Antibody variants against a Pediococcus DUF2089 protein

The target was a DUF2089 domain-containing protein from Pediococcus, possibly a single domain of it: MEKWISNLSDEELAFIKVFILSSGSLKKMARYYDVSYPTIRTKTDQLIKKIKRLDDNENKKGFKEQIMNLVIEDEISLQAAEKILALREEELKK

The starting antibody Fv, numbered sequentially along each chain, was: VH: EVTLKESGPALVKPTQTLTLTCTFSGFSEPLSEISAGWIRQPPGKALEWLANIYPLNGKLYNPSLKNRLTISKDTSKNQVVLTMTNMDPVDTATYYCARRADMAFDVWGQGTMVTVSS VL: DIQMTQSPSSLSASVGDRVTITCLASEDVYDDFAWYQQKPGKAPKLLIYAASNLQSGVPSRFSGSGSGTDYTLTISSLQPEDFATYYCQQNMLTSMTFGGGTKVEIK

Computed backbone of the complex, before any changes:
């Protein structure tokens, strides 16, 4: 299971289910939850931002774990690993 | 023409689990298509929302009470059911069920008083 | 959670008075907002939905206004049957919060 999925609440996962069952229609979601369209728009945008943040964090962690495994296996030095991680960090800021 | 009626125990001891039912009558829609919720009111105090249930078994809970609440539908009996665990004297209140429509709770039951006491 | 600050907590007024009750939300609630009336020993009754829409069967002396974080219930000419407690409610998706209530009493 993707880690960004496992870091969503039950309520957030239910919201995604309703989104799919509504064929991506935010108007149908507003009717389903019995709230205004702007409320659904805002919650959707908040969830998009959260998923992007969680996915970005998991990419950083997964890469870091792989690089640190190379240190553990004596394929690269700790100093080299730290430099690689620093270069990755600069690339993601662009 | 349309009514909701709450039922359940009037007295519950601390730590016990409360089960309340809300019976829907006179509605043209089947219960599976109806959105509803539970609201409580301690004596002399403000209303407090507890939970909602939606079509296709969608649910929302008050975050401060989430770990104690379960809401469900029994479509064969036209009932919405609320279960609240680990009752405490501070949970003494009138409990209402209500239907959701038009971005509000538009039809309310009469309420049922639940006292939590040793 | 969105906090709802309802004011005043109580007021005294005479029949015929214009009454205003205010609710402030801690964040924008996008007109997902309702007003309820409750008389002693009775269930709440919906007055206003979606911030400004009058519920069927509610007298036209009741009106709702506001947007964003500031919402107001107005009773243009208070009647004897309007002495009750009034509650606002935000209806945002993740939670639903009621105001603390405003008790309207006869002067």
């Amino acid at each position: 299971m993707e880690k960004w999925i496992s870091n969503l609440s039950d309520e957030e996962l239910a919201f995604i289910k309703v989104f799919i069952l509504s064929s991506g229609s935010l108007k149908k979601m507003a009717r389903y939850y019995d709230v205004s369209y702007p409320t659904i728009r805002t919650k959707t945008d908040q969830l998009i931002k959260k998923i992007k943040r969680l996915d970005d964090n998991e990419n950083k962690k997964g890469f870091k774990e792989q690089i640190m495994n190379l240190v553990i296996e004596d394929e690269i030095s700790l100093q080299a690993a730290e430099k690689i991680l620093a270069l990755r960090e600069e690339e993601l800021k662009k | 023409e349309v009514t909701l009626k709450e039922s359940g125990p009037a007295l519950v001891k601390p730590t016990q689990t409360l089960t309340l039912t809300c019976t829907f009558s006179g509605f043209s829609e089947p219960l599976s298509e109806i959105s509803a919720g539970w609201i409580r009111q301690p004596p002399g105090k403000a209303l407090e929302w507890l939970a909602n249930i939606y079509p296709l078994n969608g649910k929302l809970y008050n975050p401060s009470l989430k770990n104690r609440l379960t809401i469900s539908k029994d479509t064969s009996k036209n009932q919405v059911v609320l279960t609240m665990t680990n009752m405490d004297p501070v949970d003494t209140a009138t409990y209402y069920c209500a239907r959701r429509a038009d971005m509000a709770f538009d039809v309310w039951g009469q309420g049922t008083m639940v006292t939590v006491s040793s | 959670d969105i906090q709802m600050t309802q004011s005043p907590s109580s007021l005294s007024a005479s029949v015929g008075d214009r009454v205003t009750i205010t609710c402030l939300a801690s964040e924008d609630v996008y007109d997902d907002f309702a007003w309820y009336q409750q008389k002693p020993g009775k269930a709440p009754k919906l007055l206003i939905y979606a911030a400004s829409n009058l519920q069927s069967g509610v007298p036209s002396r009741f009106s709702g206004s506001g947007s964003g974080t500031d919402y107001t219930l107005t009773i243009s000419s208070l009647q004897p049957e309007d002495f009750a407690t009034y509650y606002c409610q935000q209806n945002m998706l993740t939670s639903m919060t009621f105001g603390g209530g405003t008790k309207v009493e006869i002067k």

Every structure and change in binding described here was predicted by computer, and none was measured in the lab.

In the first round, heavy-chain G58V was predicted to be beneficial. Gly58, in CDR-H2, had hydrogen-bonded through its backbone to target Tyr32, whereas valine rested against target Tyr33. The loop's other contacts shifted too: heavy-chain Leu56 met target Leu21 and Tyr32, while heavy-chain Tyr54 lost its packing on that tyrosine and Pro55 its hydrogen bond. A small nonpolar side chain probably suited this aromatic patch, and the variant became the parent sequence.

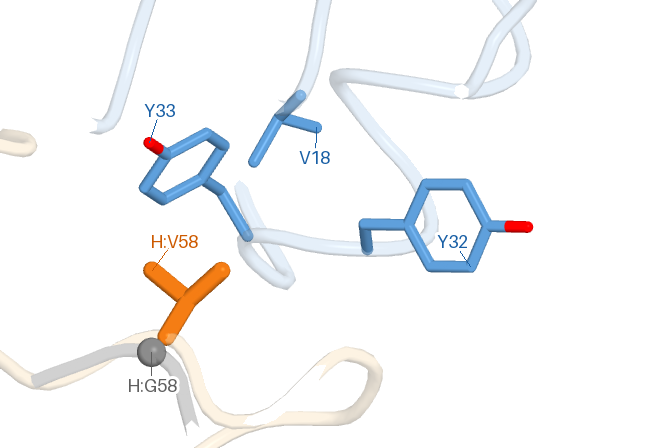
Heavy-chain G58V, with the old residue in gray, the new side chain in orange, and target Val18, Tyr32 and Tyr33 in blue. In every panel, a dashed line is a polar contact in that particular model; some don't hold up in repeat predictions, and the text doesn't count them.

Light-chain T94S came next and was predicted to be neutral. This CDR-L3 threonine only grazed target Lys43, and serine made no lasting contact, so there seemed little to lose. The parent sequence kept threonine.

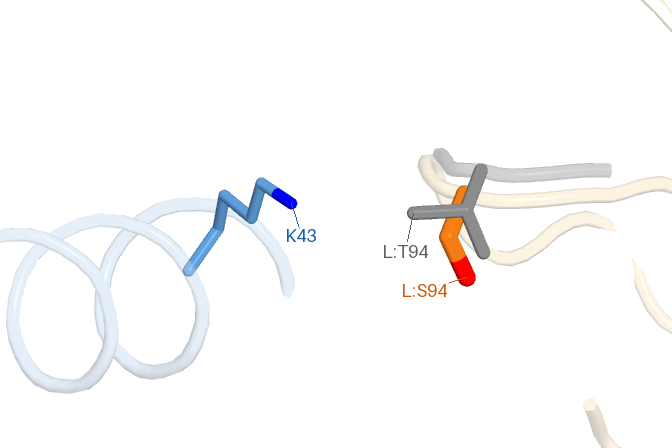
Light-chain T94S beside target Lys43.

With heavy-chain M103R, the antibody was predicted to bind more tightly. Methionine, in CDR-H3, had made a backbone hydrogen bond to target Asp34 and lain against Val35 and Ser36. Arginine preserved all this and also packed against Asp34. Its positive charge may have suited the acidic neighbor, although no salt bridge appeared. Elsewhere in the heavy chain, Tyr54 and Pro55 recovered their contacts with target Tyr32 and Val58 reached target Ala14, while Leu56 lost its packing and Asp102 its backbone bond to target Asp34. The mutation was carried forward.

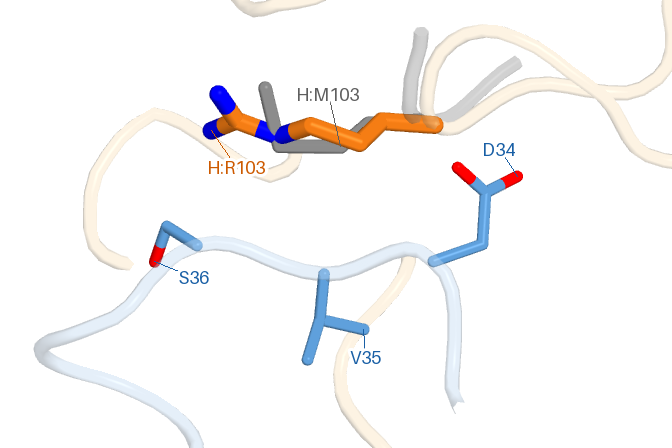
Heavy-chain M103R with target Asp34, Val35 and Ser36.

Round four tried heavy-chain D102N, with no appreciable change in predicted binding. Aspartate had only brushed target Asp34, and asparagine formed a backbone hydrogen bond to it, but light-chain Leu93 lost contact with target Val35. Removing a negative charge near the target's aspartate apparently was not enough, and the parent sequence stood.

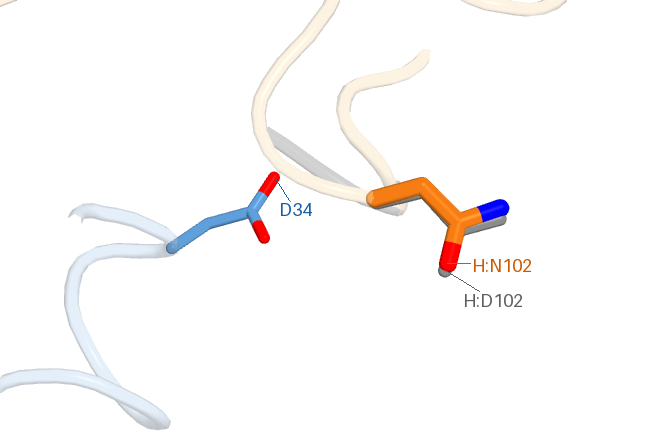
Heavy-chain D102N beside target Asp34.

Heavy-chain R103L, in round five, was predicted to be deleterious. Leucine held the backbone bond to target Asp34 and the packing against Asp34 and Val35, but no longer reached Ser36. Heavy-chain Asp102 regained its bond to target Asp34, and light-chain Leu93 left target Val35. Arginine's length or charge may have been missed, and it was retained.

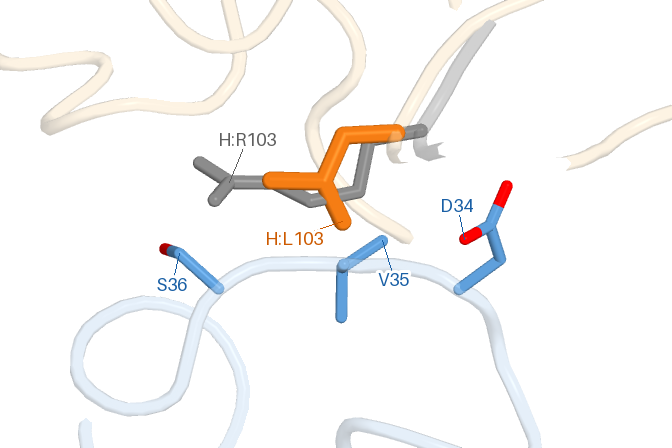
Heavy-chain R103L with target Asp34, Val35 and Ser36.

For heavy-chain N57D, the prediction was neutral. Neither asparagine nor aspartate at this CDR-H2 position touched the target consistently, which may be why the added charge was tolerated. The mutation was not kept.

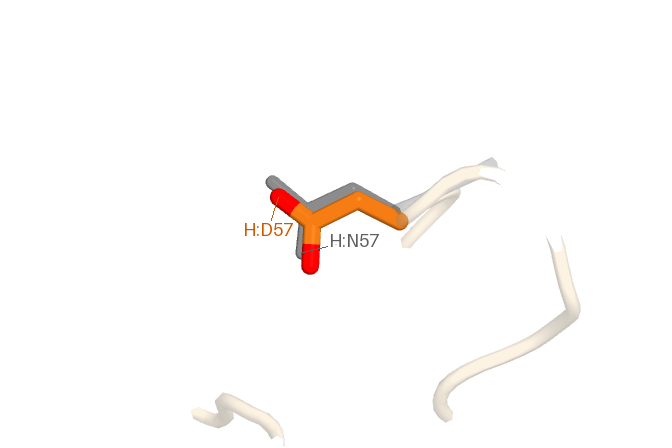
Heavy-chain N57D, with no target residue near enough to show.

Round seven combined heavy-chain D102N/light-chain N91L, and the pair was predicted to be beneficial. Heavy-chain Asn102 again replaced a glancing contact with a backbone hydrogen bond to target Asp34, and the packing against that aspartate passed from heavy-chain Arg103 to Arg100. Light-chain position 91, in CDR-L3, merely skimmed target Val35 both before and after. Since D102N alone had been neutral in the same parent sequence, the leucine appeared to matter, either by itself or together with the asparagine, though its target contacts did not explain how. Both mutations entered the parent sequence.

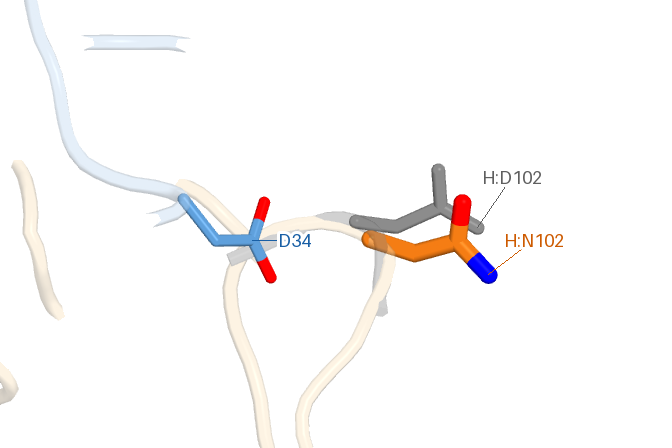
Heavy-chain D102N, one mutation of the pair, with target Asp34.

Heavy-chain R103L was then tried in this new background, and the variant was predicted to bind more weakly. Leucine kept the backbone bond and the contact with target Val35, but exchanged packing on Ser36 for packing on Asp34. As in round five, the shorter, uncharged side chain fell short of the serine, so the same explanation seemed plausible. Arginine stayed.

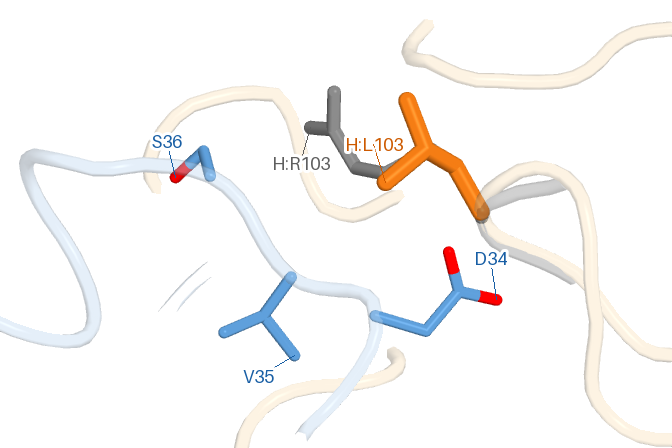
Heavy-chain R103L in round eight, alongside target Asp34, Val35 and Ser36.

Next door, heavy-chain A104H was predicted to be deleterious and was dropped. Alanine and histidine each made only marginal contact with target Asp34, so the contacts offered no explanation. A larger residue may have fitted poorly within CDR-H3.

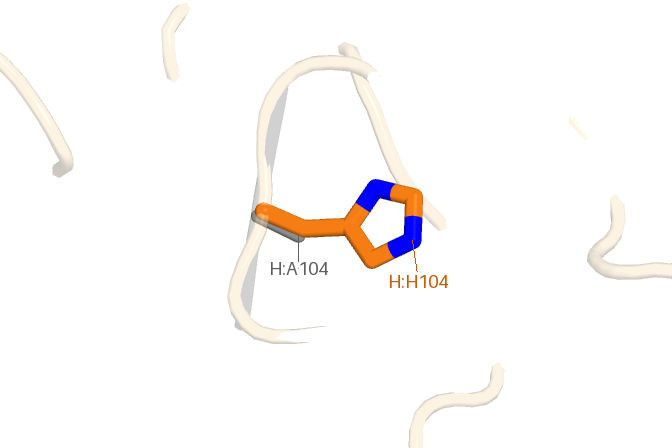
Heavy-chain A104H, with no target residue close enough to be drawn.

In round ten, light-chain Y30F left predicted binding essentially unchanged. This CDR-L1 tyrosine had made a backbone hydrogen bond to target Ser36, packed against Pro38 and hydrogen-bonded to Thr42. Phenylalanine kept the Ser36 and Pro38 contacts and packed against Thr42 instead. The hydroxyl therefore looked dispensable, although tyrosine remained in the parent sequence.

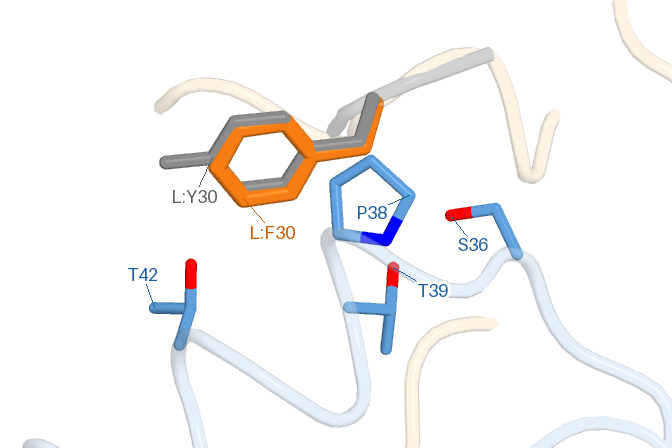
Light-chain Y30F with target Ser36, Pro38, Thr39 and Thr42.

Light-chain L91P gave a variant predicted to bind more weakly. Proline, like leucine, scarcely met target Val35, and the only new contact was heavy-chain Arg103 against target Asp34. The cause may have lain within the antibody, where leucine could support CDR-L3 better than a polar asparagine or a backbone-constraining proline. Leucine was kept.

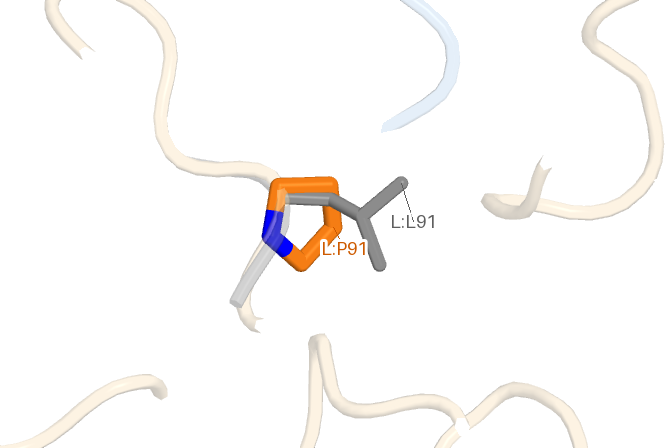
Light-chain L91P, with no target residue in drawing range.

Round twelve brought heavy-chain S35P, which was predicted to be neutral. Neither residue at this CDR-H1 position engaged the target steadily. Heavy-chain Arg103 gained packing against target Asp34, while heavy-chain Asn102 lost its backbone bond there. The parent sequence was left alone.

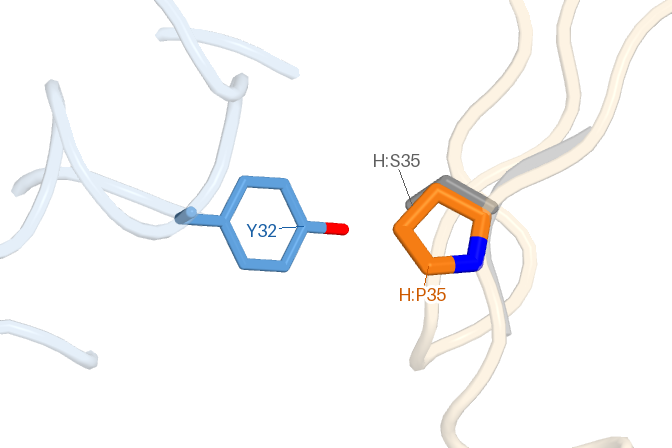
Heavy-chain S35P with target Tyr32.

Weaker binding was predicted for heavy-chain R100L. This CDR-H3 arginine had formed a salt bridge with target Asp34, hydrogen-bonded to its backbone and packed against it. Leucine could offer only the packing. Heavy-chain Ala101 also lost its backbone bond to the aspartate, though heavy-chain Arg103 came to rest against it. The site evidently favored a charged, hydrogen-bonding partner, and the mutation was discarded.

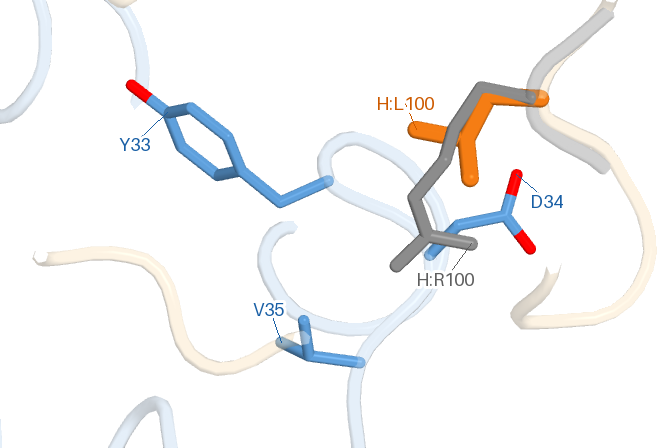
Heavy-chain R100L with target Tyr33, Asp34 and Val35.

Round fourteen paired heavy-chain V58F/light-chain Y30I and was predicted to be strongly deleterious. Heavy-chain Val58 had nestled among target Ala14, Tyr32 and Tyr33, but phenylalanine touched only Ala14. Heavy-chain Tyr54 also came off target Tyr32, and heavy-chain Leu56 lost a backbone bond to target Lys17. Light-chain Ile30 maintained the contacts with target Ser36 and Pro38 but lost the hydrogen bond to Thr42. Phenylalanine may have been too bulky, or isoleucine a poor substitute for a ring. Neither was tested alone, and neither was kept.

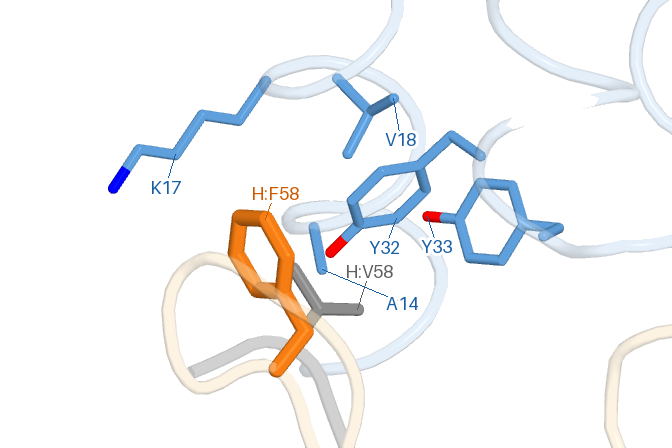
Heavy-chain V58F among target Ala14, Lys17, Val18, Tyr32 and Tyr33.

The variant carrying heavy-chain R103Y/light-chain D32W was predicted to bind far more weakly and was set aside. In the parent sequence, both residues lay against target Val35 and Ser36, and light-chain Asp32, in CDR-L1, hydrogen-bonded to target Ser36 and Thr39. The variant could not be placed reliably on the target, so its contacts were unknown. Large rings may have crowded this stretch or disrupted its hydrogen bonds, but the mutations' effects could not be separated.

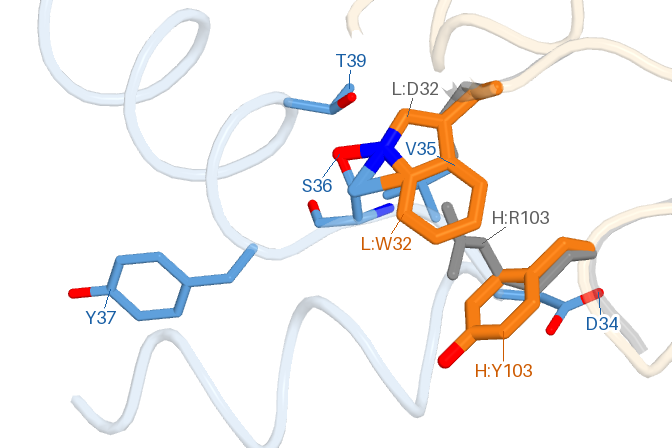
Heavy-chain R103Y/light-chain D32W with target Asp34, Val35, Ser36, Tyr37 and Thr39.

For heavy-chain R103M/A104Y, the predicted effect was strongly deleterious, and the parent sequence was retained. Arg103 had contacted the target loop from Asp34 to Ser36, with Ala104 just grazing the aspartate, and the mutant gave no trustworthy binding arrangement to compare. Methionine at 103 and a larger residue at 104 had each fared worse before, so both may have contributed.

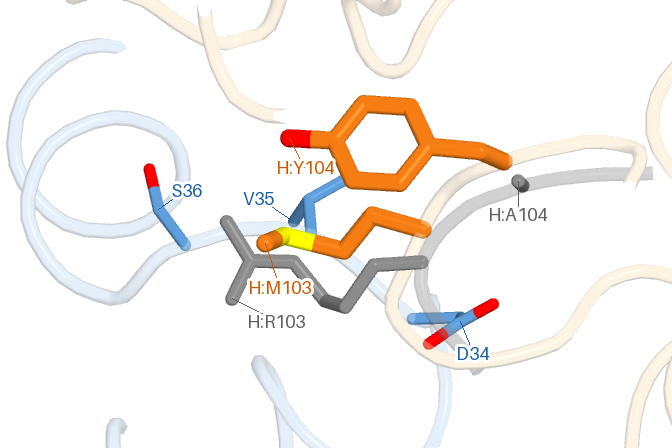
Heavy-chain R103M/A104Y with target Asp34, Val35 and Ser36.

The best design overall was thus the one from round seven, carrying heavy-chain G58V/D102N/M103R and light-chain N91L. It was predicted to bind far more tightly than the starting antibody, with moderate confidence in the modelled interface.

Its sequence was: VH: EVTLKESGPALVKPTQTLTLTCTFSGFSEPLSEISAGWIRQPPGKALEWLANIYPLNVKLYNPSLKNRLTISKDTSKNQVVLTMTNMDPVDTATYYCARRANRAFDVWGQGTMVTVSS VL: DIQMTQSPSSLSASVGDRVTITCLASEDVYDDFAWYQQKPGKAPKLLIYAASNLQSGVPSRFSGSGSGTDYTLTISSLQPEDFATYYCQQLMLTSMTFGGGTKVEIK

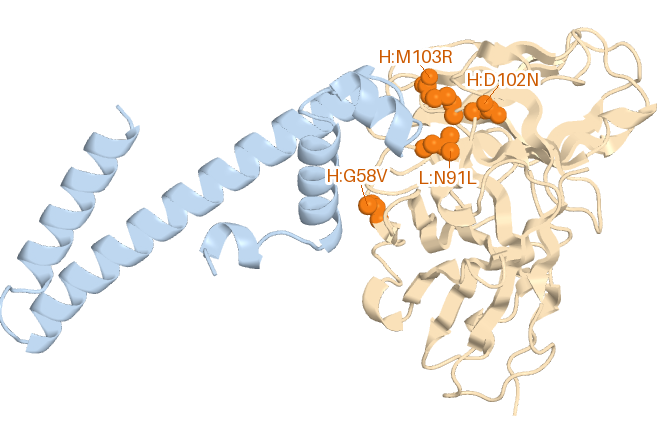
The whole final complex, with the target in pale blue, the antibody in pale orange and the side chains that differ from the start as orange spheres.

Taken together, the predictions favored a binder centered on the target loop from Asp34 to Ser36. Heavy-chain Arg100 supplied the salt bridge, and the backbone of heavy-chain residues 101 to 103 added hydrogen bonds. Position 103 preferred a long, positive arginine to methionine or leucine, and Asn102 was favored in company with light-chain Leu91. Against target Ala14, Tyr32 and Tyr33, the preference was for a compact hydrophobic side chain at heavy-chain 58. On the light chain, the best design used a small, polar Asp32 for target Ser36 and Thr39, a hydrophobic Leu93 against target Phe15 and Tyr33, and an aromatic ring at 30 over target Pro38, where phenylalanine served as well as tyrosine.

The predictions argued against replacing either CDR-H3 arginine with leucine, enlarging heavy-chain Ala104 or putting proline at light-chain 91. From paired mutations only, they also cautioned against bulky aromatics at heavy-chain 58 and 103 or light-chain 32, and against giving up the ring at light-chain 30.